Student: The target is a RelE/StbE family addiction module toxin from Campylobacter, and its site is a mostly helical surface. The binder is a nanobody, numbered sequentially along the chain.

Target: MVAKMYEIIIPNKVDKMIKSIQKGDRQNAIRILFAIENLRNSNDPFSLKNCKKLENFENIYRWKVGQDYRIIGKKIKEALVLELIKVSKRKDSIKNKCYDLNQ

Starting binder: QVQLQESGGGLVQPGGSLRLSCAASGFTIKYLFMYWVRQAPEKGLEWVSTINVLLDIKYYADSVKGRFTVSRDNAKNTLYLQMNSLKPEDAAQYYCAKNFGQGPPGADLYRGQGTQVTVSS

In silico complex, binder last:
């Protein structure tokens, strides 16, 4: 197994959110966990098909997970710190999380 | 260095019990889907059980339901398989495993060296 380039850091609040999602949307909780596992197994998580760099934010990337969820990652040195967002009909939900991560 | 180390296999009589352990090092099993698979002589790998540690999801092959229980100890980063009411057809090399690469879940597995389970009278 090739050593990964970045340490994937999953804050406790993401743990809690995944467990909460399981209670009402088990299929998406499973998809989210596989997506995180794919990030950990990837030599280059930024080249994954479901990844985009978010413009206008410093070192923030987004991975799509199904229709309803996005993994947000802030690149800090040799680490990638994850957040999880449920996509709402409100256009600015991802931007709000990104502003929080840049503080 | 990623490593999986299975232990606890041995010789047991039909109807007996064994508890297999899988110690993981170089990665945390908390977020992963982990698998137990087995291989009898001259046969392919057979899926036995799946667990996700975070969600406490447990799935079993029909051939072992009600007899085998998968569990974990997050503090020891260790996975367990409790095997009760063992049958001769359960005799195999048992492996714990995790997904490897970017394929569909379970398509490519990284597994340890395995531990041998023998069931005979």
């Amino acid at each position: 197994m090739v050593a990964k380039m970045y340490e994937i850091i999953i804050p406790n609040k993401v743990d809690k959110m995944i467990k909460s999602i399981q209670k009402g949307d088990r299929q998406n909780a499973i998809r989210i966990l596989f997506a995180i596992e794919n990030l950990r197994n990837s030599n280059d998580p930024f080249s994954l098909k479901n990844c985009k760099k978010l413009e206008n934010f410093e070192n923030i990337y987004r991975w799509k997970v199904g229709q309803d969820y996005r993994i947000i990652g802030k690149k800090i040195k040799e680490a990638l710190v994850l957040e999880l967002i449920k996509v709402s009909k409100r256009k600015d939900s991802i931007k709000n999380k990104c502003y929080d991560l840049n503080q | 260095q990623v490593q999986l180390q299975e232990s606890g296999g041995g010789l047991v009589q039909p109807g007996g019990s064994l508890r297999l352990s899988c110690a993981a090092s170089g990665f945390t099993i908390k977020y992963l889907f982990m698998y137990w698979v087995r291989q009898a002589p001259e046969k392919g790998l057979e899926w036995v059980s799946t667990i996700n540690v975070l969600l406490d999801i447990k799935y079993y092959a029909d051939s072992v339901k009600g007899r085998f229980t998968v569990s974990r100890d997050n503090a020891k980063n260790t996975l367990y398989l409790q095997m009760n009411s063992l049958k001769p057809e359960d005799a195999a090399q048992y492996y714990c495993a995790k997904n490897f690469g970017q394929g569909p879940p379970g398509a490519d597995l990284y597994r340890g060296q395995g531990t041998q389970v023998t069931v005979s009278s």

Tutor: All structures and outcomes here are computed, and none has been checked by experiment. Each round is compared with the parent sequence, meaning the best design so far.

Student: In the binder, Tyr35 grazes target Phe34, while Leu55 in CDR2 rests against target Gln22 and Leu33. Do Y35V and L55F enhance binding?

Tutor: No, predicted binding is greatly diminished, and no reliable pose emerges. Phenylalanine may be too bulky, or the loops may need Tyr35 for support; the two effects cannot be separated.

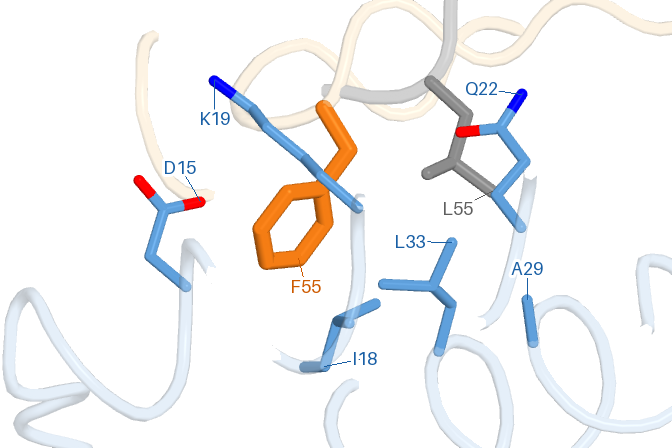
L55F near target Ile18, Gln22 and Leu33, with the old side chain gray, the new one orange and target residues blue. In every panel, a dashed line is a polar contact in that particular model; the text goes by what most predictions agree on, which may be fewer bonds.

Student: Binder Phe33 in CDR1 lies against target Ile30, Leu33 and Phe34. Does F33Y make the binder stick better?

Tutor: No, it makes predicted binding far worse, leaving no dependable placement. The added hydroxyl probably costs too much to bury in this hydrophobic patch.

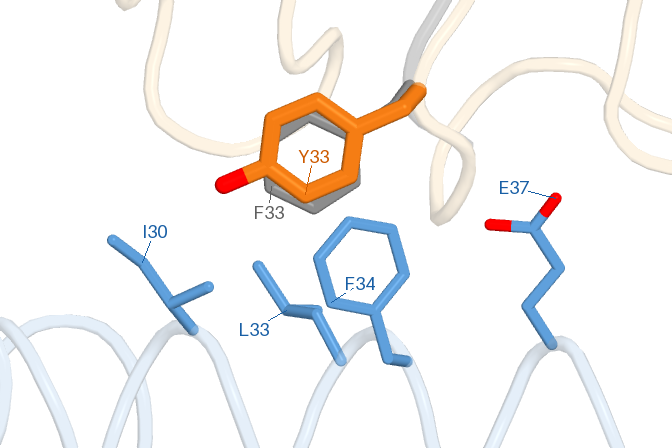
F33Y beside target Ile30, Leu33, Phe34 and Glu37.

Student: In CDR3, Asn99 hydrogen-bonds to target Glu37, while Gln102 touches target Asn38 and Ser42 and bonds to the Asn38 backbone. Would N99R with Q102I compromise the hold?

Tutor: Unlikely; the hold is predicted to tighten, and both mutations enter the parent sequence. Arg99 forms a salt bridge with target Glu37, touches Phe34, hydrogen-bonds to Asn38 and makes a backbone hydrogen bond with Asn41. Ile102 still covers target Asn38 and Ser42. Arginine's reach and charge plausibly help, though isoleucine may contribute too.

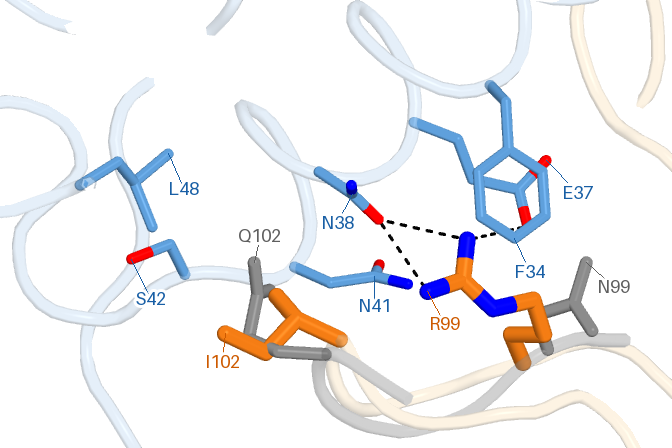
N99R and Q102I near target Phe34, Glu37, Asn38, Asn41 and Ser42.

Student: Binder Tyr31 touches target Ile10 and hydrogen-bonds to Asp15, while binder Phe100 only brushes target Asn41. Do Y31P and F100H make a better or a worse binder?

Tutor: A worse binder, by prediction. Pro31 keeps target Ile10 but loses Asp15, and binder Lys30 loses its salt bridge to that aspartate. Proline cannot donate a hydrogen bond and may distort CDR1, although His100 could share the blame.

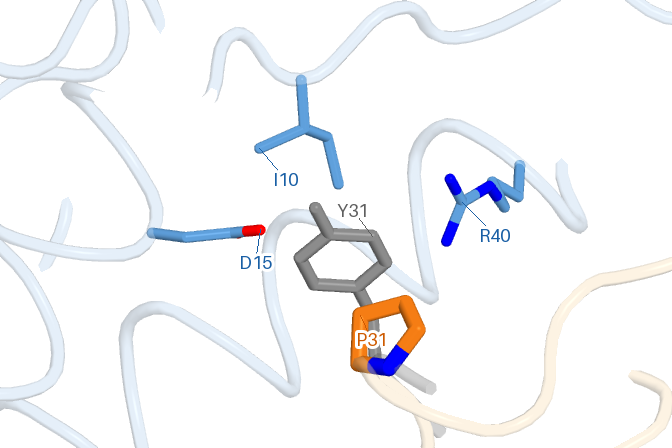
Y31P beside target Ile10, Asp15 and Arg40.

Student: Binder Leu32 leans on target Glu37, and Phe33 covers the hydrophobic patch, with a backbone hydrogen bond to that glutamate. Does L32R with F33E outperform the parent sequence?

Tutor: No, it is predicted to underperform badly, with no trustworthy pose. Putting a carboxylate among hydrophobic side chains is a likely cause, though Arg32 may also hurt.

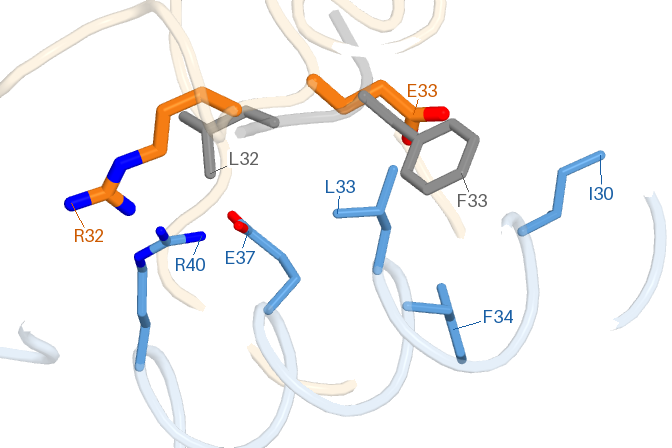
L32R and F33E near target Ile30, Leu33, Phe34, Glu37 and Arg40.

Student: Binder Arg99 engages target Phe34, Glu37, Asn38 and Asn41, which binder Phe100 scarcely reaches. Is R99F with F100I favourable?

Tutor: No, the prediction is unfavourable. Phe99 retains only the backbone bond with target Asn41, and Ile100 meets target Met1. Losing arginine's salt bridge and side-chain hydrogen bond probably outweighs that new contact.

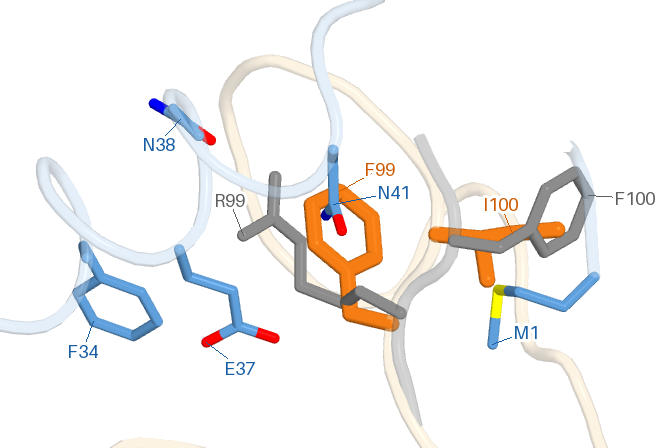
R99F and F100I near target Met1, Phe34, Glu37, Asn38 and Asn41.

Student: Binder Tyr31 contacts target Ile10 and Asp15, whereas Gly106 in CDR3 has no lasting target contact. Is binding enhanced by Y31H with G106M?

Tutor: Yes, predicted binding is enhanced, and both are carried forward. His31 keeps those contacts, including the hydrogen bond, and adds target Leu33. Binder Leu54 gains target Asp15 and Leu33, and binder Leu55 gains target Ala29. Met106 finds no steady partner. The loops may settle more snugly, but either mutation could be responsible.

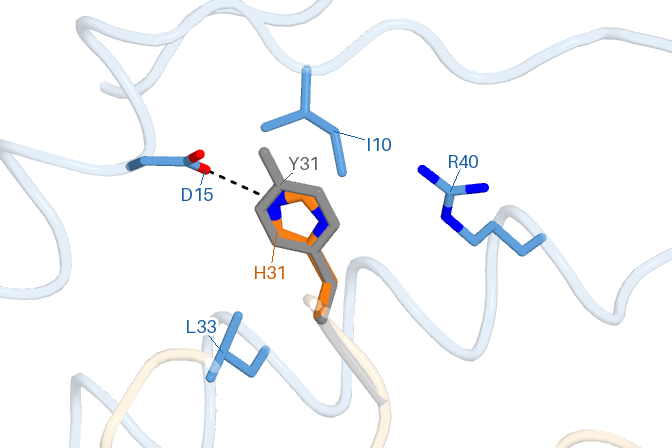
Y31H beside target Ile10, Asp15, Leu33 and Arg40.

Student: Binder Leu32 still meets target Glu37, and Phe33 the hydrophobic patch. Do L32D and F33L improve binding?

Tutor: No, modelled binding is far worse, and the binder has no convincing placement. Aspartate may repel target Glu37, while leucine may fill the patch less well than an aromatic ring.

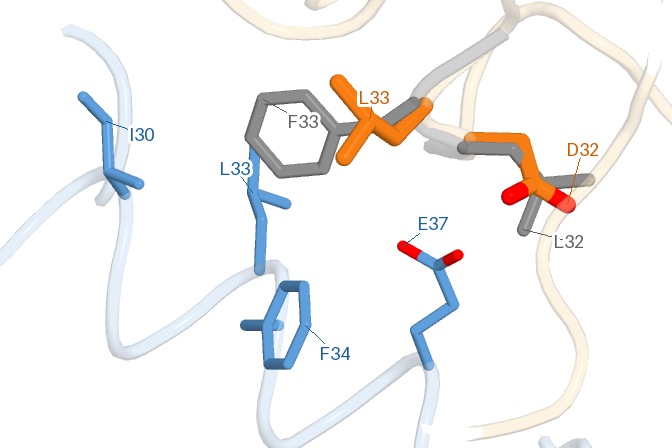
L32D and F33L, laid onto the earlier design's pose, near target Ile30, Leu33, Phe34 and Glu37.

Student: Binder Phe100 merely skims target Asn41. Would F100G compromise the hold?

Tutor: Unlikely; the modelled hold tightens, and Gly100 joins the parent sequence. It also only skims target Asn41, so contacts do not explain the gain. Perhaps the loop sits more easily without a large ring.

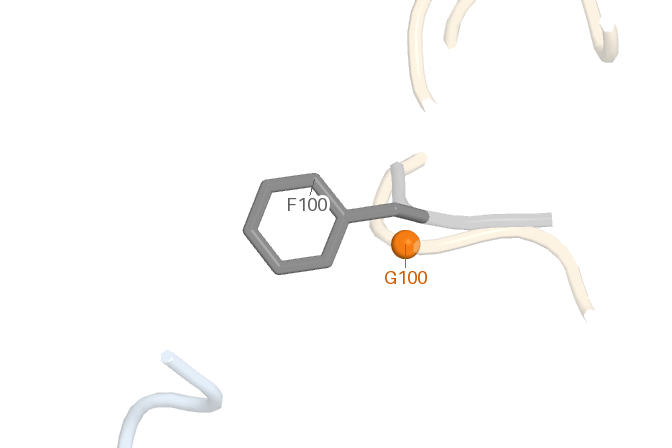
F100G, with no target residue close enough to be drawn.

Student: Binder Asn52 has marginal contact with target Leu33, as binder Gly100 does with target Asn41. Do N52V and G100T give a better or a worse binder?

Tutor: A better one in the prediction, so both stay. Their own contacts remain marginal. Elsewhere, binder Leu32 gains target Arg40, and binder Arg99 adds packing against target Glu37 and a backbone bond with Asn41, while binder His31 loses target Leu33. The benefit may be indirect, through loop shape.

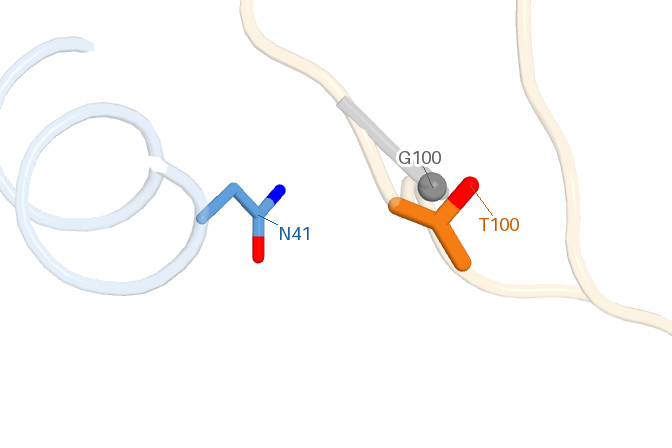
G100T beside target Asn41.

Student: Pro105 in CDR3 just brushes target Phe34. Is it correct that P105I outperforms the parent sequence?

Tutor: No, predicted performance is on par, so Pro105 remains. Ile105 does settle against target Phe34, but extra contact here apparently adds little.

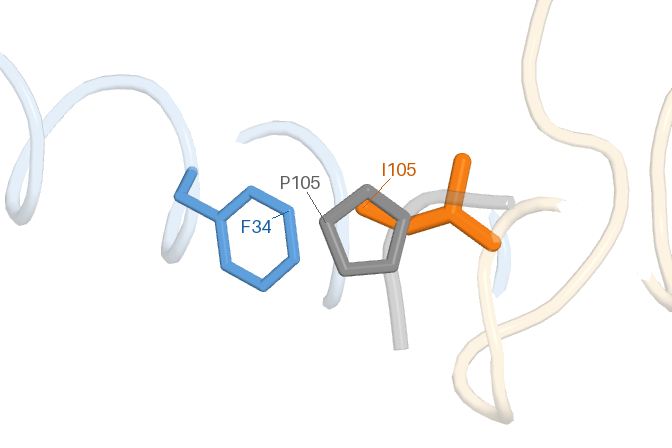
P105I beside target Phe34.

Student: Binder Leu32 touches target Glu37 and Arg40, and binder Leu54 sits among target Asp15, Ile18, Lys19 and Leu33. Is L32K with L54F favourable?

Tutor: No, it is predicted to be strongly unfavourable. Lys32 hardly reaches either partner, and both Phe54 and binder His31 lose packing against target Asp15. Lysine may be repelled by target Arg40, and the larger ring may disturb the fit.

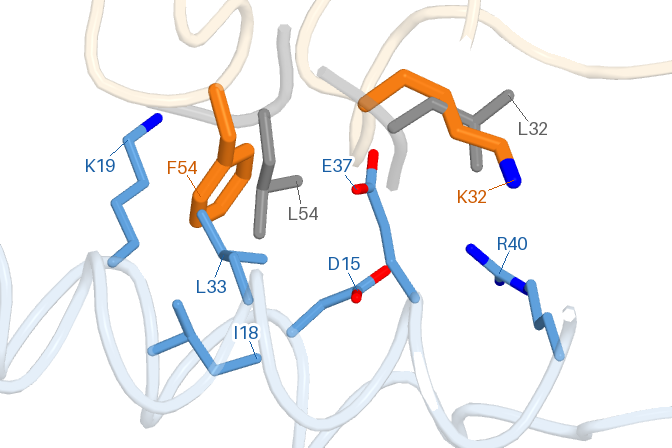
L32K and L54F near target Asp15, Ile18, Lys19, Leu33, Glu37 and Arg40.

Student: Binder Leu55 nestles among target Ile18, Lys19, Gln22, Ala29 and Leu33, while binder Arg99 holds its network around target Glu37. Do L55D and R99Y enhance binding?

Tutor: No, computed binding is sharply diminished, and the pose changes. Asp55 now forms a salt bridge with target Arg40, while Tyr99 touches target Phe34 and Glu37 without the polar bonds. Two anchors are probably lost together.

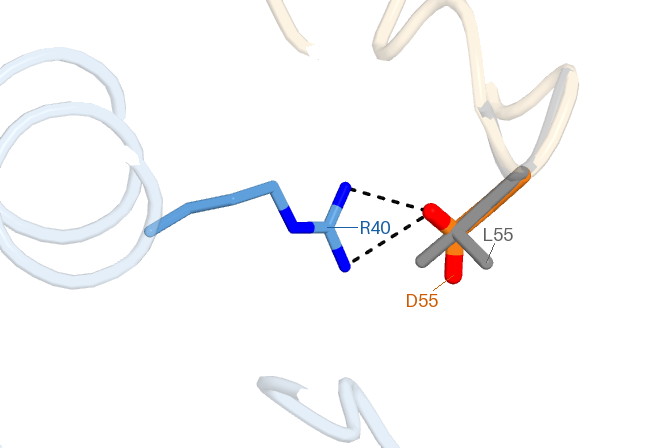
L55D near target Arg40, with the old binder laid onto the new pose.

Student: Binder Leu32 rests on target Glu37 and Arg40, and binder Thr100 grazes target Asn41. Would L32S with T100V compromise the hold?

Tutor: Unlikely; the predicted hold stays about the same, and the parent sequence is kept. Ser32 only brushes target Glu37, Val100 remains peripheral, and binder Ile102 loses target Asn41. This suggests that Leu32's packing and Thr100's hydroxyl are both dispensable.

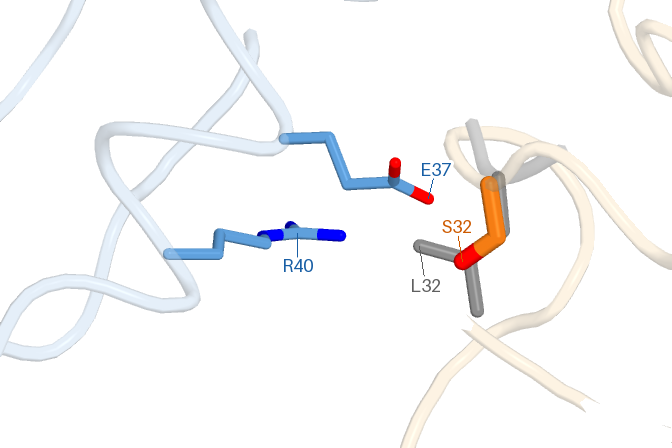
L32S beside target Glu37 and Arg40.

Student: Binder Leu55 occupies its niche around target Ile18 and Leu33, and binder Arg99 pairs with target Glu37. Do L55N and R99N make a better or a worse binder?

Tutor: A far worse one, as modelled, in a different pose. Asn55 has no persistent contact. Asn99 touches target Phe34 and Glu37 and hydrogen-bonds to Asn38, but lacks the salt bridge. Asparagine seemingly replaces neither leucine's hydrophobic bulk nor arginine's charge.

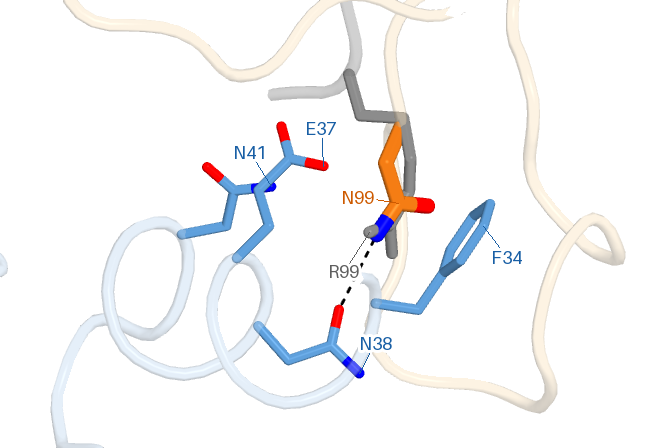
R99N near target Phe34, Glu37, Asn38 and Asn41.

Student: Binder His31 touches target Ile10 and Asp15, hydrogen-bonding to the latter. Does H31Y outperform the parent sequence?

Tutor: No, it is predicted to be on par, so His31 stays. Tyr31 makes the same contacts, although binder Leu54 loses target Asp15 and binder Lys30 approaches the like-charged target Lys19. Either hydrogen-bonding ring seems adequate, which cautions against crediting histidine alone for the earlier gain.

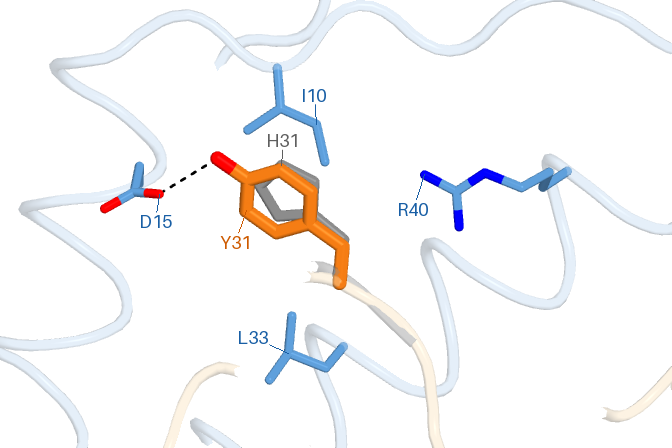
H31Y beside target Ile10, Asp15, Leu33 and Arg40.

Student: Which design ranks highest overall?

Tutor: The one carrying Y31H, N52V, N99R, F100T, Q102I and G106M. It is predicted to bind far better than the start, with a confidently modelled interface.

Final binder: QVQLQESGGGLVQPGGSLRLSCAASGFTIKHLFMYWVRQAPEKGLEWVSTIVVLLDIKYYADSVKGRFTVSRDNAKNTLYLQMNSLKPEDAAQYYCAKRTGIGPPMADLYRGQGTQVTVSS

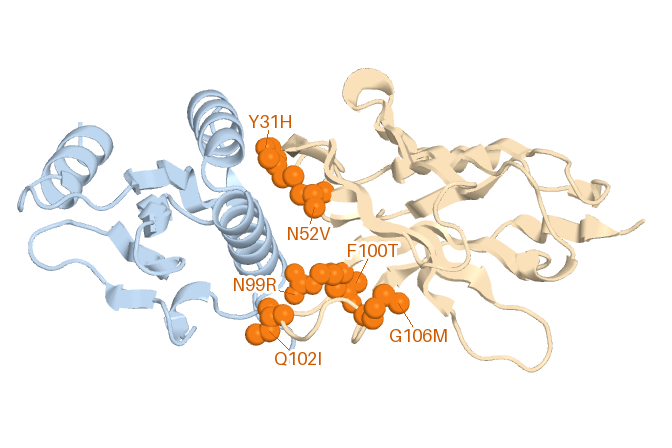
The final complex, with the target pale blue, the binder pale orange and side chains that differ from the start as orange spheres.

Student: What does this target want from a binder?

Tutor: The predictions favor a hydrophobic centre with polar anchors on either side. Binder Phe33 covers target Ile30, Leu33 and Phe34, while binder Leu54 and Leu55 fit around target Ile18 and Leu33. On one side, binder Lys30 and a histidine or tyrosine at 31 engage target Asp15. On the other, binder Arg99 pairs with target Glu37, and binder Ile102 lies over target Asn38, Asn41 and Ser42. Small residues suit binder position 100, and position 32 appears to tolerate serine.

The clearest thing to avoid is added polarity at binder position 33, where even one hydroxyl is very costly in the predictions. They also disfavor proline at 31, charge at 32, aromatic bulk at 54 or 55, polar residues at 55 and losing Arg99, though each of those warnings rests on paired mutations.